User: The target is a LysM domain-containing protein from Clostridiaceae.

Target sequence: MLNRKIQPRKPQRCFNHCAIKYTVEKEDTIHKIASNFNISLRDLKKYNRHIMNLNYITEGDVICIPKPHPHCSFIEPSSNAPKDSYVLVASSNGICILANLPPIDRLKGDYNSYYAYAMGMFNYDYVKLSNVSKNPSIWLGEIKNIELNPFTKILISANKENSSLNPPGDLVLFENT

Starting binder sequence: MEEGISISELFYRVIVRLVKKPPEHQKAFAKEAQRYVSRIIRHNSPEALEEFLKFLEEPDEED

The two are predicted to dock like this:
């Protein structure tokens, strides 16, 4: 500066692996940033070589938060989730969903469908789940070509016939946190 | 054009076996399957896939 911004240290390379460019705020530590974004310090070091020592970061530095590692996990039920139901989500280039949910006509209320949502900061995408087994009642869905980042929220919801289909849907059953 | 094994195919194979398990074993089977699928998509190795396929063919339990 101009007061200049203390010559902010920015990633030199390829933003394609960088899901978020986070600008360091006052009182931030690299451990807080790692915890908030659920990213290992090893990965933060790997993708932020423009900063020689991540234990010493200053306000205005830009930290690359890498795309999440591919993983497969159960997501958490809401208080509305049917008893004994579960949802497994696998994330890689997109999102695949395996859900053990009752037949939709056994869910109390006038719901007629299950949907999965993937929600970013400014956009979302969704898929209607397909019933692929009736007993046990298993549902599948896939949301393709979505760019994942640490903030991508995944919801499983039941929707009524005339739903707008806008997230979060009519009744939230499962969500990642 | 997809490279490697699709996650949809992995889940399909899980479902084919899951629906044949006794109801009381189904959730535990899904939990184990989650661990194997996680290894496949993280490591993308023939060994992880082989272990998953062997897991799918295991008998329900031993008394």
């Amino acid at each position: 500066m101009l007061n200049r911004k203390i010559q902010p240290r920015k990633p030199q390379r390829c933003f394609n692996h960088c899901a978020i460019k986070y600008t360091v705020e006052k009182e931030d530590t690299i451990h807080k940033i790692a915890s908030n974004f659920n990213i290992s310090l090893r990965d933060l070091k790997k993708y932020n070589r423009h900063i020689m020592n991540l234990n010493y970061i200053t306000e205005g530095d830009v930290i690359c938060i890498p795309k999440p590692h591919p993983h497969c996990s159960f997501i958490e039920p809401s208080s509305n989730a049917p008893k004994d139901s579960y949802v497994l989500v696998a994330s890689s280039n997109g999102i695949c969903i395996l859900a053990n949910l009752p037949p939709i006509d056994r869910l109390k209320g006038d719901y007629n469908s299950y949907y999965a949502y993937a929600m970013g900061m400014f956009n979302y995408d969704y898929v209607k789940l397909s019933n692929v087994s009736k007993n046990p009642s298993i549902w599948l869905g896939e949301i393709k070509n979505i760019e994942l980042n640490p903030f991508t929220k995944i919801l499983i919801s039941a929707n009524k016939e005339n739903s707008s289909l806008n997230p979060p849907g009519d009744l939230v059953l499962f969500e990642n946190t | 054009m997809e490279e490697g094994i699709s996650i949809s195919e992995l889940f399909y194979r899980v479902i084919v076996r899951l629906v044949k398990k006794p109801p009381e074993h189904q959730k535990a089977f899904a939990k184990e399957a989650q661990r194997y699928v996680s290894r496949i998509i993280r490591h993308n190795s023939p060994e992880a896939l082989e272990e998953f396929l062997k897991f799918l063919e295991e008998p329900d339990e031993e008394d």

All structures and outcomes here are computed predictions about the binding interface, not measurements.

Identify the impact of I7S, Q34L and R42E together on this binder's binding strength.

Model: Predicted binding strength falls sharply, and the variant has no reliable pose. In the starting binder, Ile7 in helix 1 rests on the target's Cys96. Gln34 in helix 2 hydrogen-bonds to the target's Cys72 backbone, while Arg42 only grazes its Pro70. Serine offers less nonpolar surface and leucine cannot make that hydrogen bond, but the replacements cannot be judged separately. The starting design remains the incumbent, the best so far.

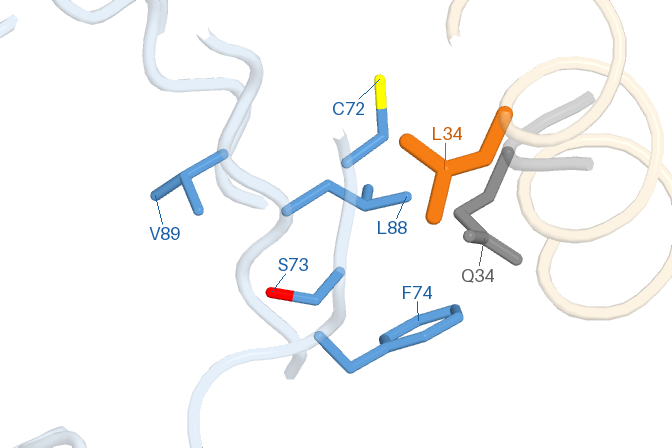
Q34L beside the target's Cys72, Ser73, Phe74 and Leu88, with the old side chain gray, the new one orange and target residues blue. In every panel, a dashed line is a polar contact in that particular model; some don't hold up in repeat predictions, and the text doesn't count them.

User: Should L18W, K27E and Q34V go into the affinity-maturation round as a set?

Model: No; they are predicted to undermine binding severely, leaving no dependable pose. The binder's Leu18 brushes the target's Tyr86 and Ile138, and its Lys27 lies against that same tyrosine. This variant adds bulk at 18, reverses the charge at 27 and removes the hydrogen-bonding amide at 34. Any of these could be responsible.

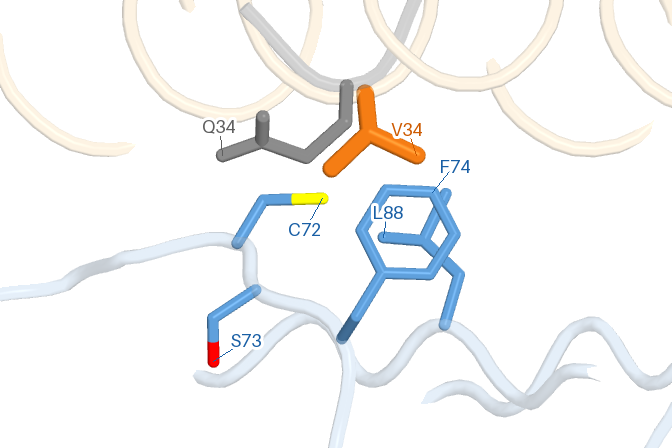
Q34V with the target's Cys72, Ser73, Phe74 and Leu88.

User: Consider I15M, K31L and V37A together. Do they raise, lower or preserve binding?

Model: They lower predicted binding greatly, with no trustworthy placement on the target. The binder's Ile15 sits in a hydrophobic patch formed by the target's Leu98, Val132, Ile138 and Leu140. On helix 2, Lys31 meets the target's Phe74 and Val37 its Cys72. All the new side chains are nonpolar, so hydrophobicity alone appears insufficient, though the harmful change is not isolated.

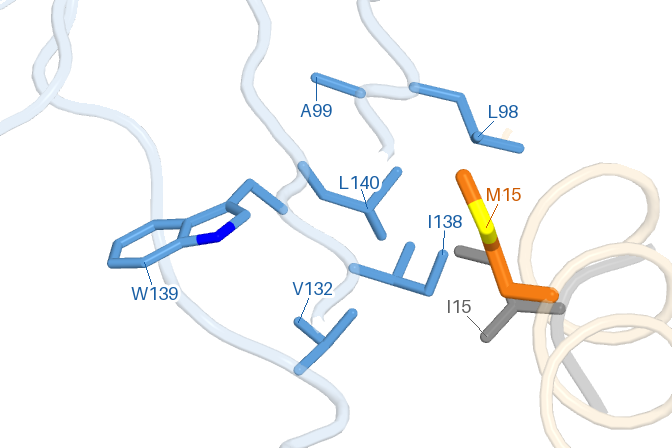
I15M with the target's Leu98, Val132, Ile138 and Leu140.

User: Is S8P likely to strengthen binding?

Model: No, it probably weakens it a great deal, and no convincing pose emerges. The binder's Ser8 hydrogen-bonds to the target's Glu142. Proline has neither a hydroxyl nor a backbone NH to donate, and its ring restricts the backbone. It may distort helix 1 next to Ile7 and Phe11, which both contact the target.

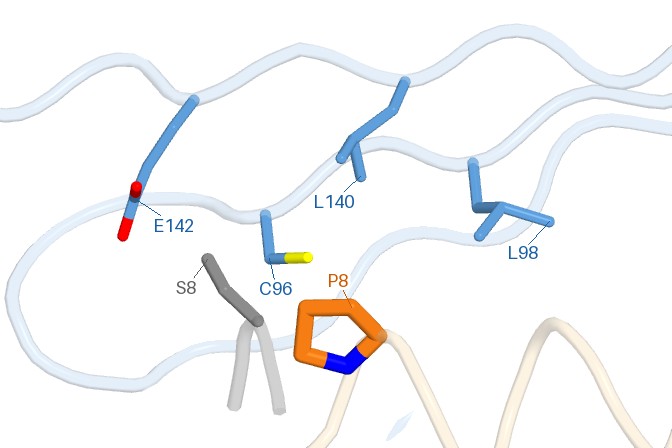
S8P with the target's Cys96, Leu140 and Glu142.

User: Identify the impact of Q34R on binding strength.

Model: Predicted binding strength drops steeply, and the pose becomes uncertain. Besides bonding to the target's Cys72 backbone, the binder's Gln34 fits against Cys72, Ser73, Phe74 and Leu88 of the target. Arginine can donate hydrogen bonds too, but it is longer and charged. This single replacement suggests the site needs glutamine's particular combination of size and neutral polarity, which leucine and valine also lack.

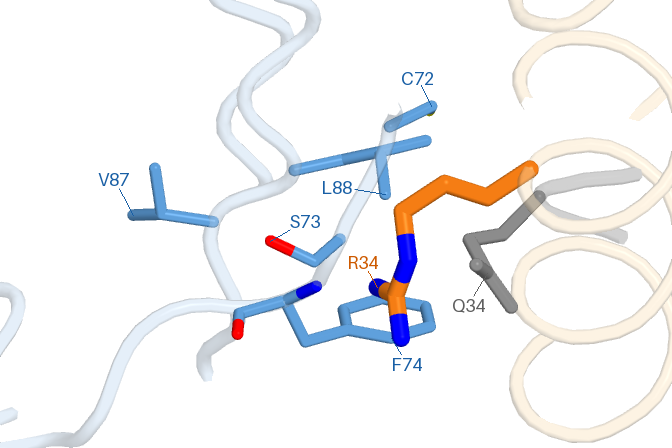
Q34R with the target's Cys72, Ser73, Phe74 and Leu88.

User: Should F11M go into the affinity-maturation round?

Model: It is optional; predicted binding is about the same. The binder's Phe11, in helix 1, nestles among the target's Cys72, Leu88, Ala90, Cys96, Ile97, Leu98 and Leu140. Methionine keeps Leu88, Ala90, Cys96 and Leu98 but loses the rest, while the binder's Ile7 picks up the target's Ile95. A flexible nonpolar chain apparently fills enough of this pocket. The incumbent keeps phenylalanine.

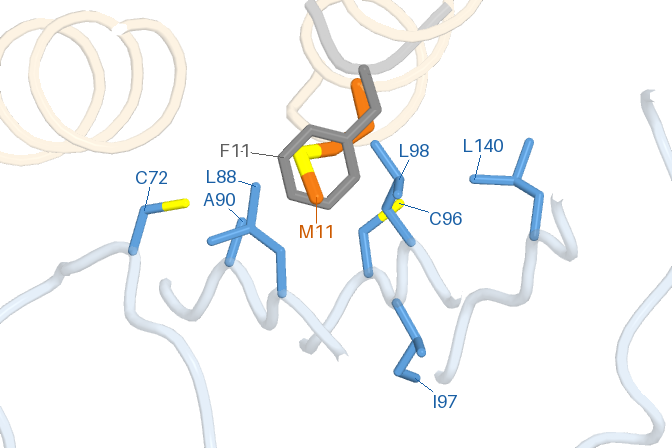
F11M with the target's Leu88, Ala90, Cys96 and Leu98.

User: Consider Q26M. Does it raise, lower or preserve binding?

Model: It preserves predicted binding. At position 26 in helix 2, glutamine and methionine both lie against the target's Pro136, a loop residue, so the amide seems dispensable. The binder's Ile7 also gains the target's Ser92, and its Arg42 the target's His71, without a clear benefit. The replacement is not carried forward.

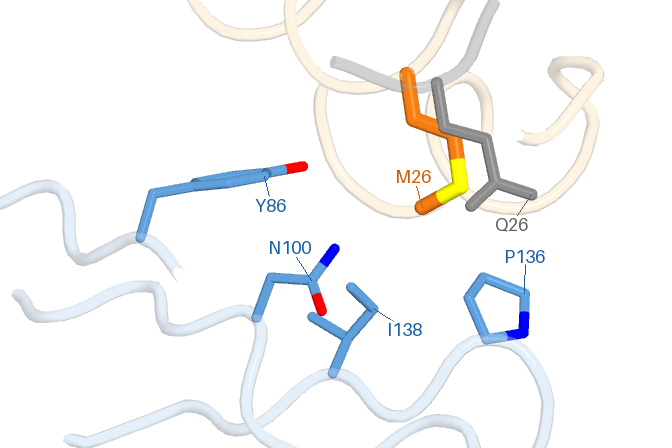
Q26M with the target's Tyr86, Asn100, Pro136 and Ile138.

User: Is I15V likely to strengthen binding?

Model: Yes, the predicted gain is large. Valine is a methylene shorter than isoleucine, and it keeps the target's Leu98, Ile138 and Leu140 while giving up Val132. Nearby, the binder's Val14 now reaches the target's Leu98, and its Phe11 leaves Leu140. A smaller branched side chain may let helix 1 settle better on the hydrophobic patch, although these contact changes alone do not explain so large a gain. This variant becomes the incumbent, and I15V is carried forward.

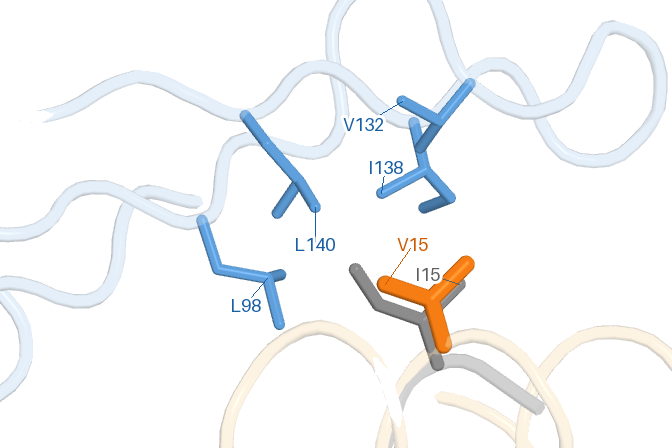
I15V with the target's Leu98, Val132, Ile138 and Leu140.

User: Identify the impact of K27E alone on the new incumbent.

Model: Predicted binding strength decreases markedly. The binder's Lys27 lies on the target's Tyr86, whereas Glu27 meets the target's Ser133 in a shifted pose. The binder's Val14 also loses the target's Leu98, and its Ile41 loses Pro70. Lysine's long chain and positive charge can both suit an aromatic ring, so it may help position the binder in a way that shorter, negative glutamate cannot.

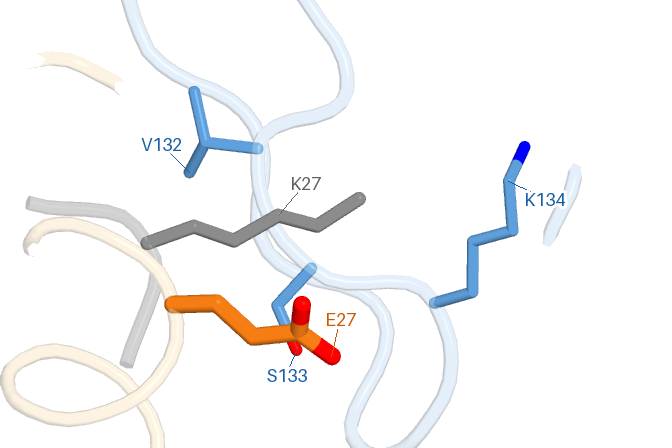
K27E with the target's Val132, Ser133 and Lys134.

User: Should F11Y go into the affinity-maturation round?

Model: No; it seems to undermine predicted binding badly, and the binder has no credible pose. Tyrosine adds only a hydroxyl to the ring that sits among the target's Leu88, Ala90, Cys96 and Leu98. That group may be too bulky for the pocket or lack a hydrogen-bond partner there. Either reading fits the tolerance for flexible, nonpolar methionine.

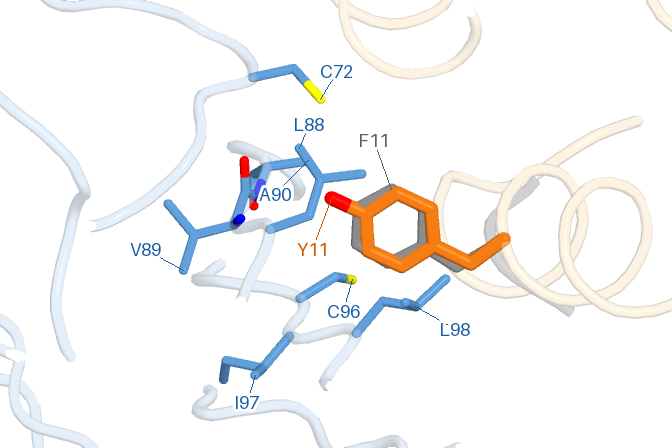
F11Y with the target's Cys72, Leu88, Ala90, Cys96 and Leu98.

User: Consider G4T. Does it raise, lower or preserve binding?

Model: It preserves it, according to the prediction. Position 4 lies in the binder's loop before helix 1, and neither glycine nor threonine makes lasting contact with the target. That probably explains the indifference, and Gly4 stays.

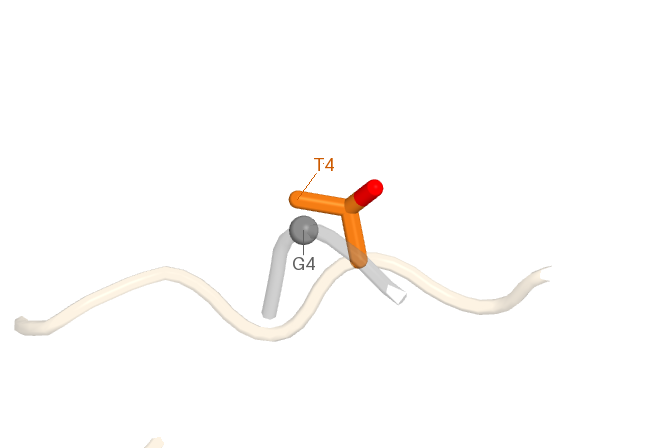
G4T, with no target residue close enough to be drawn.

User: Are I7N, V14H and K27L together likely to strengthen binding?

Model: No, they probably weaken it greatly, and the binder adopts a different pose. In the incumbent, Ile7 touches the target's Ala90 and Cys96, Val14 its Leu98, and Lys27 its Tyr86. Now Asn7 merely skims the target's Asn135 and Pro136, His14 has no stable partner, and Leu27 lands on the target's His71 and Ser92. Making helix 1's nonpolar face more polar could contribute, as could losing the lysine.

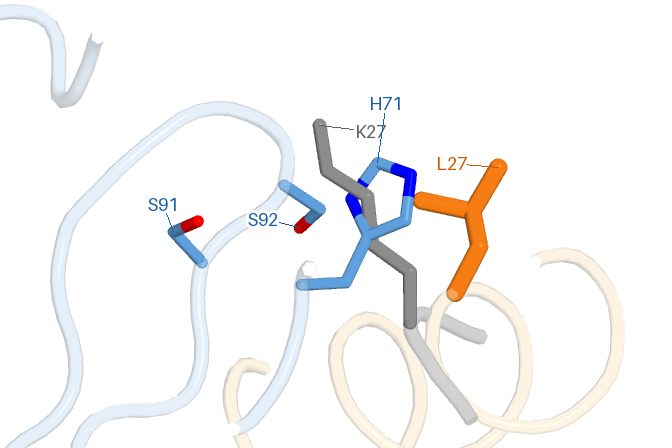
K27L with the target's His71, Ser91 and Ser92.

User: Identify the combined impact of I7S, Q34Y and R42W on binding strength.

Model: Predicted binding strength is far lower, with no well-defined pose. Serine shortens the binder side chain that covers the target's Ala90 and Cys96. Tyrosine puts a large ring where the binder's Gln34 bonds to the target's Cys72 backbone. The binder's Arg42 has no persistent contact to lose, though tryptophan adds bulk. The result fits a need for glutamine at 34 without isolating it.

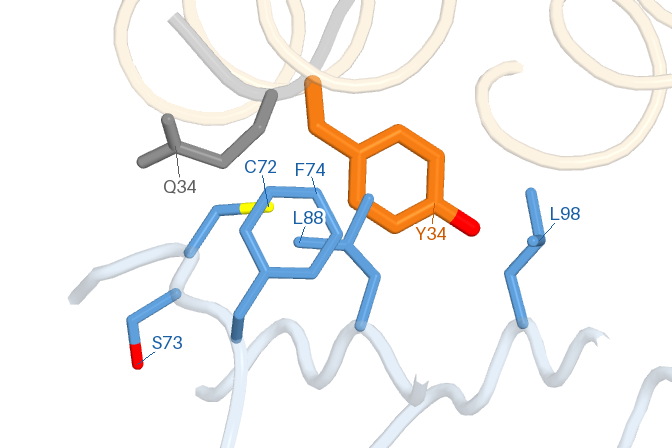
Q34Y with the target's Cys72, Ser73, Phe74 and Leu88.

User: Should V14S go into the affinity-maturation round?

Model: It is optional; binding seems unaffected in the prediction. The binder's Val14 touches the target's Leu98, and the smaller, polar serine makes no regular contact. The binder's Ile7 gains the target's Ser92, while Ser8 loses its hydrogen bond to the target's Glu142 and Ile41 loses the target's Pro70. None of the lost contacts appears essential. The incumbent retains valine.

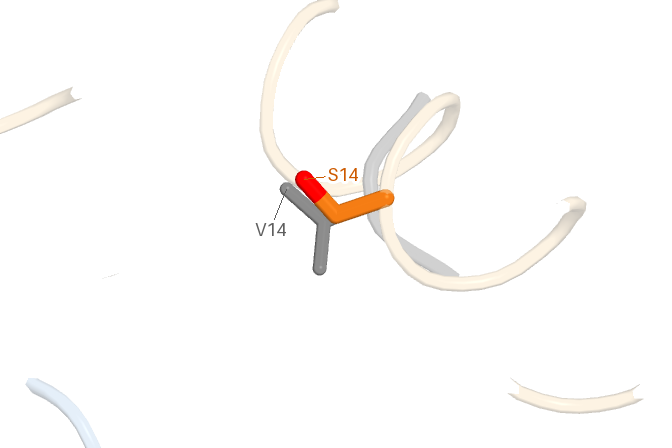
V14S, with no target residue near enough to be shown.

User: Consider Q26N. Does it raise, lower or preserve binding?

Model: Predicted binding is essentially preserved. The shorter asparagine trades packing on the target's Pro136 for hydrogen bonds to its Tyr86 and Asn100. The binder's Leu18 moves from the target's Ile138 to Leu98, and its Ala30 gains the target's Phe74. New hydrogen bonds need not help, since they often replace bonds to water. Position 26 looks permissive, and glutamine stays.

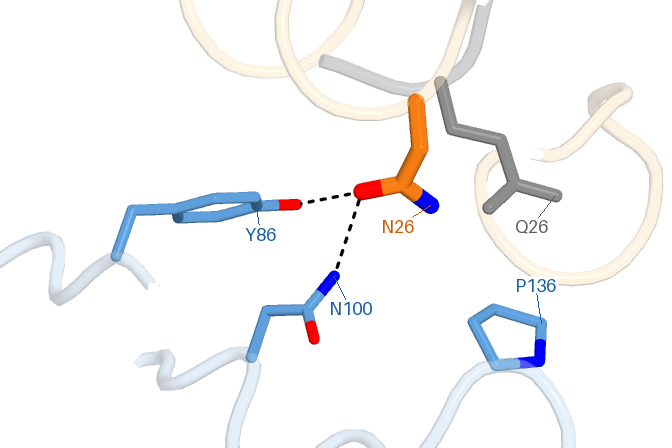
Q26N with the target's Tyr86, Asn100 and Pro136.

User: Are F11L, V14W and I41A together likely to strengthen binding?

Model: No, they are expected to weaken it severely, and no reliable pose is found. Leucine has less volume than the binder's Phe11 for the central pocket, while tryptophan could crowd the target's Leu98, which Val14 touches. Alanine removes most of the binder's Ile41, which rests on the target's Pro70 and His71. Their separate effects remain unknown.

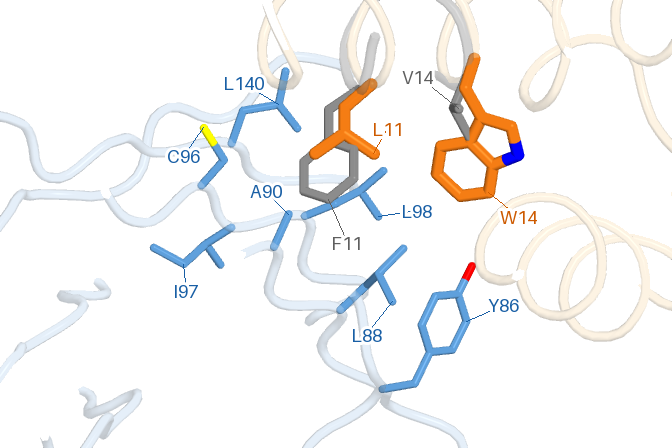
F11L and V14W with the target's Leu88, Ala90, Cys96 and Leu98.

User: Identify the combined impact of F11I, V19F and R42F on binding strength.

Model: Computed binding strength decreases greatly, and the binder's placement is unresolved. Isoleucine branches close to the backbone and may fit the pocket less well than phenylalanine or methionine. A ring also replaces the binder's Val19, which sits against the target's Pro136, and another replaces Arg42, which has no firm partner. The loss cannot be assigned to position 11 alone.

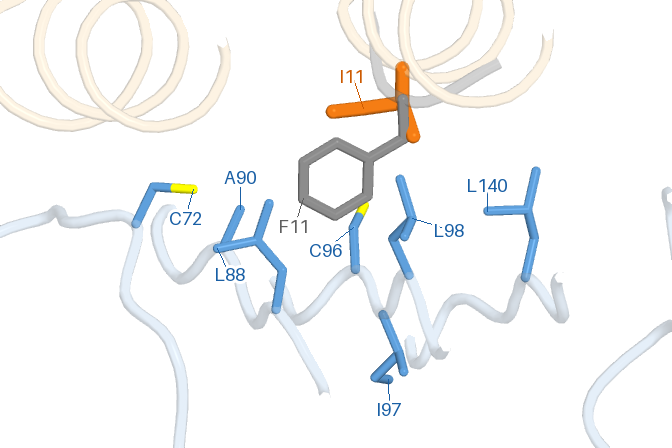
F11I with the target's Leu88, Ala90, Cys96 and Leu98.

User: Should S8M, V19E and S38D go into the affinity-maturation round as a set?

Model: Yes; they seem to give predicted binding a clear boost. The binder's Met8 exchanges serine's hydrogen bond to the target's Glu142 for packing on Cys96, Leu140, Gly141 and Glu142. Its Glu19 hydrogen-bonds to and lies against the target's Ser133, whereas valine touched Pro136.

In helix 2, Ser38 only grazes the target's Cys72 in the incumbent, but Asp38 packs against it and hydrogen-bonds to its backbone. Meanwhile, the binder's Val15 loses the target's Leu98, and its Leu18 loses Ile138. Broader nonpolar coverage and well-placed polar groups plausibly outweigh those losses, though no single replacement can take the credit. All three join the incumbent.

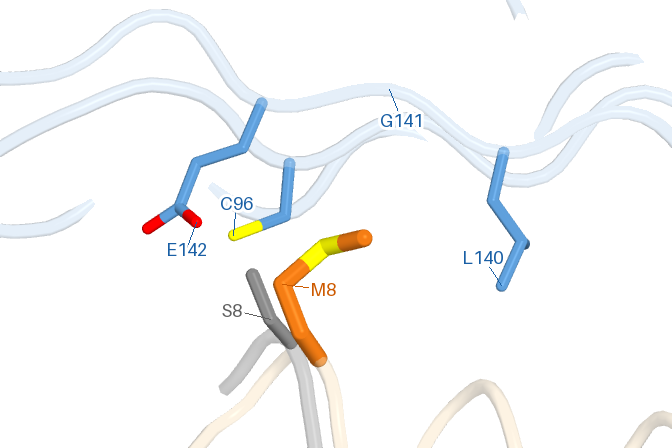
S8M with the target's Cys96, Leu140, Gly141 and Glu142.

User: Which design is best overall?

Model: It is the variant carrying S8M, I15V, V19E and S38D. It has a confidently modelled interface and is predicted to bind far better than the starting design.

Final binder sequence: MEEGISIMELFYRVVVRLEKKPPEHQKAFAKEAQRYVDRIIRHNSPEALEEFLKFLEEPDEED

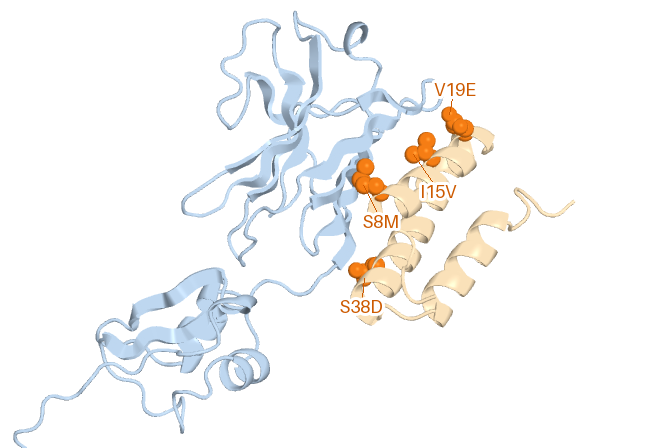
The final complex, with the target pale blue, the binder pale orange and the side chains that differ from the start as orange spheres.

User: What does this target want from a binder?

Model: The predictions favor a helix 1 whose nonpolar face fits the target's strands closely. Binder position 11 wants phenylalanine, or methionine, in the pocket around the target's Leu88, Ala90, Cys96 and Leu98. Position 15 prefers compact valine to isoleucine, ending up against the target's Val132 and Ile138. Ile7 covers the target's Ala90 and Cys96, though it is never tested alone.

On helix 2, they favor Gln34 for its fit and its hydrogen bond to the target's Cys72 backbone, and Lys27 against the target's Tyr86. The binder's Met8, Glu19 and Asp38 are favored as a group, adding packing near the target's Leu140 and hydrogen bonds to its Ser133 and Cys72. Binder positions 4, 14 and 26 tolerate the single replacements tried.

The predictions argue against proline at 8, tyrosine at 11, glutamate at 27 and arginine at 34, each very damaging alone. Every combination that removes Gln34 or introduces a large aromatic side chain also fares poorly, so the modelled interface favors precise fit over added bulk.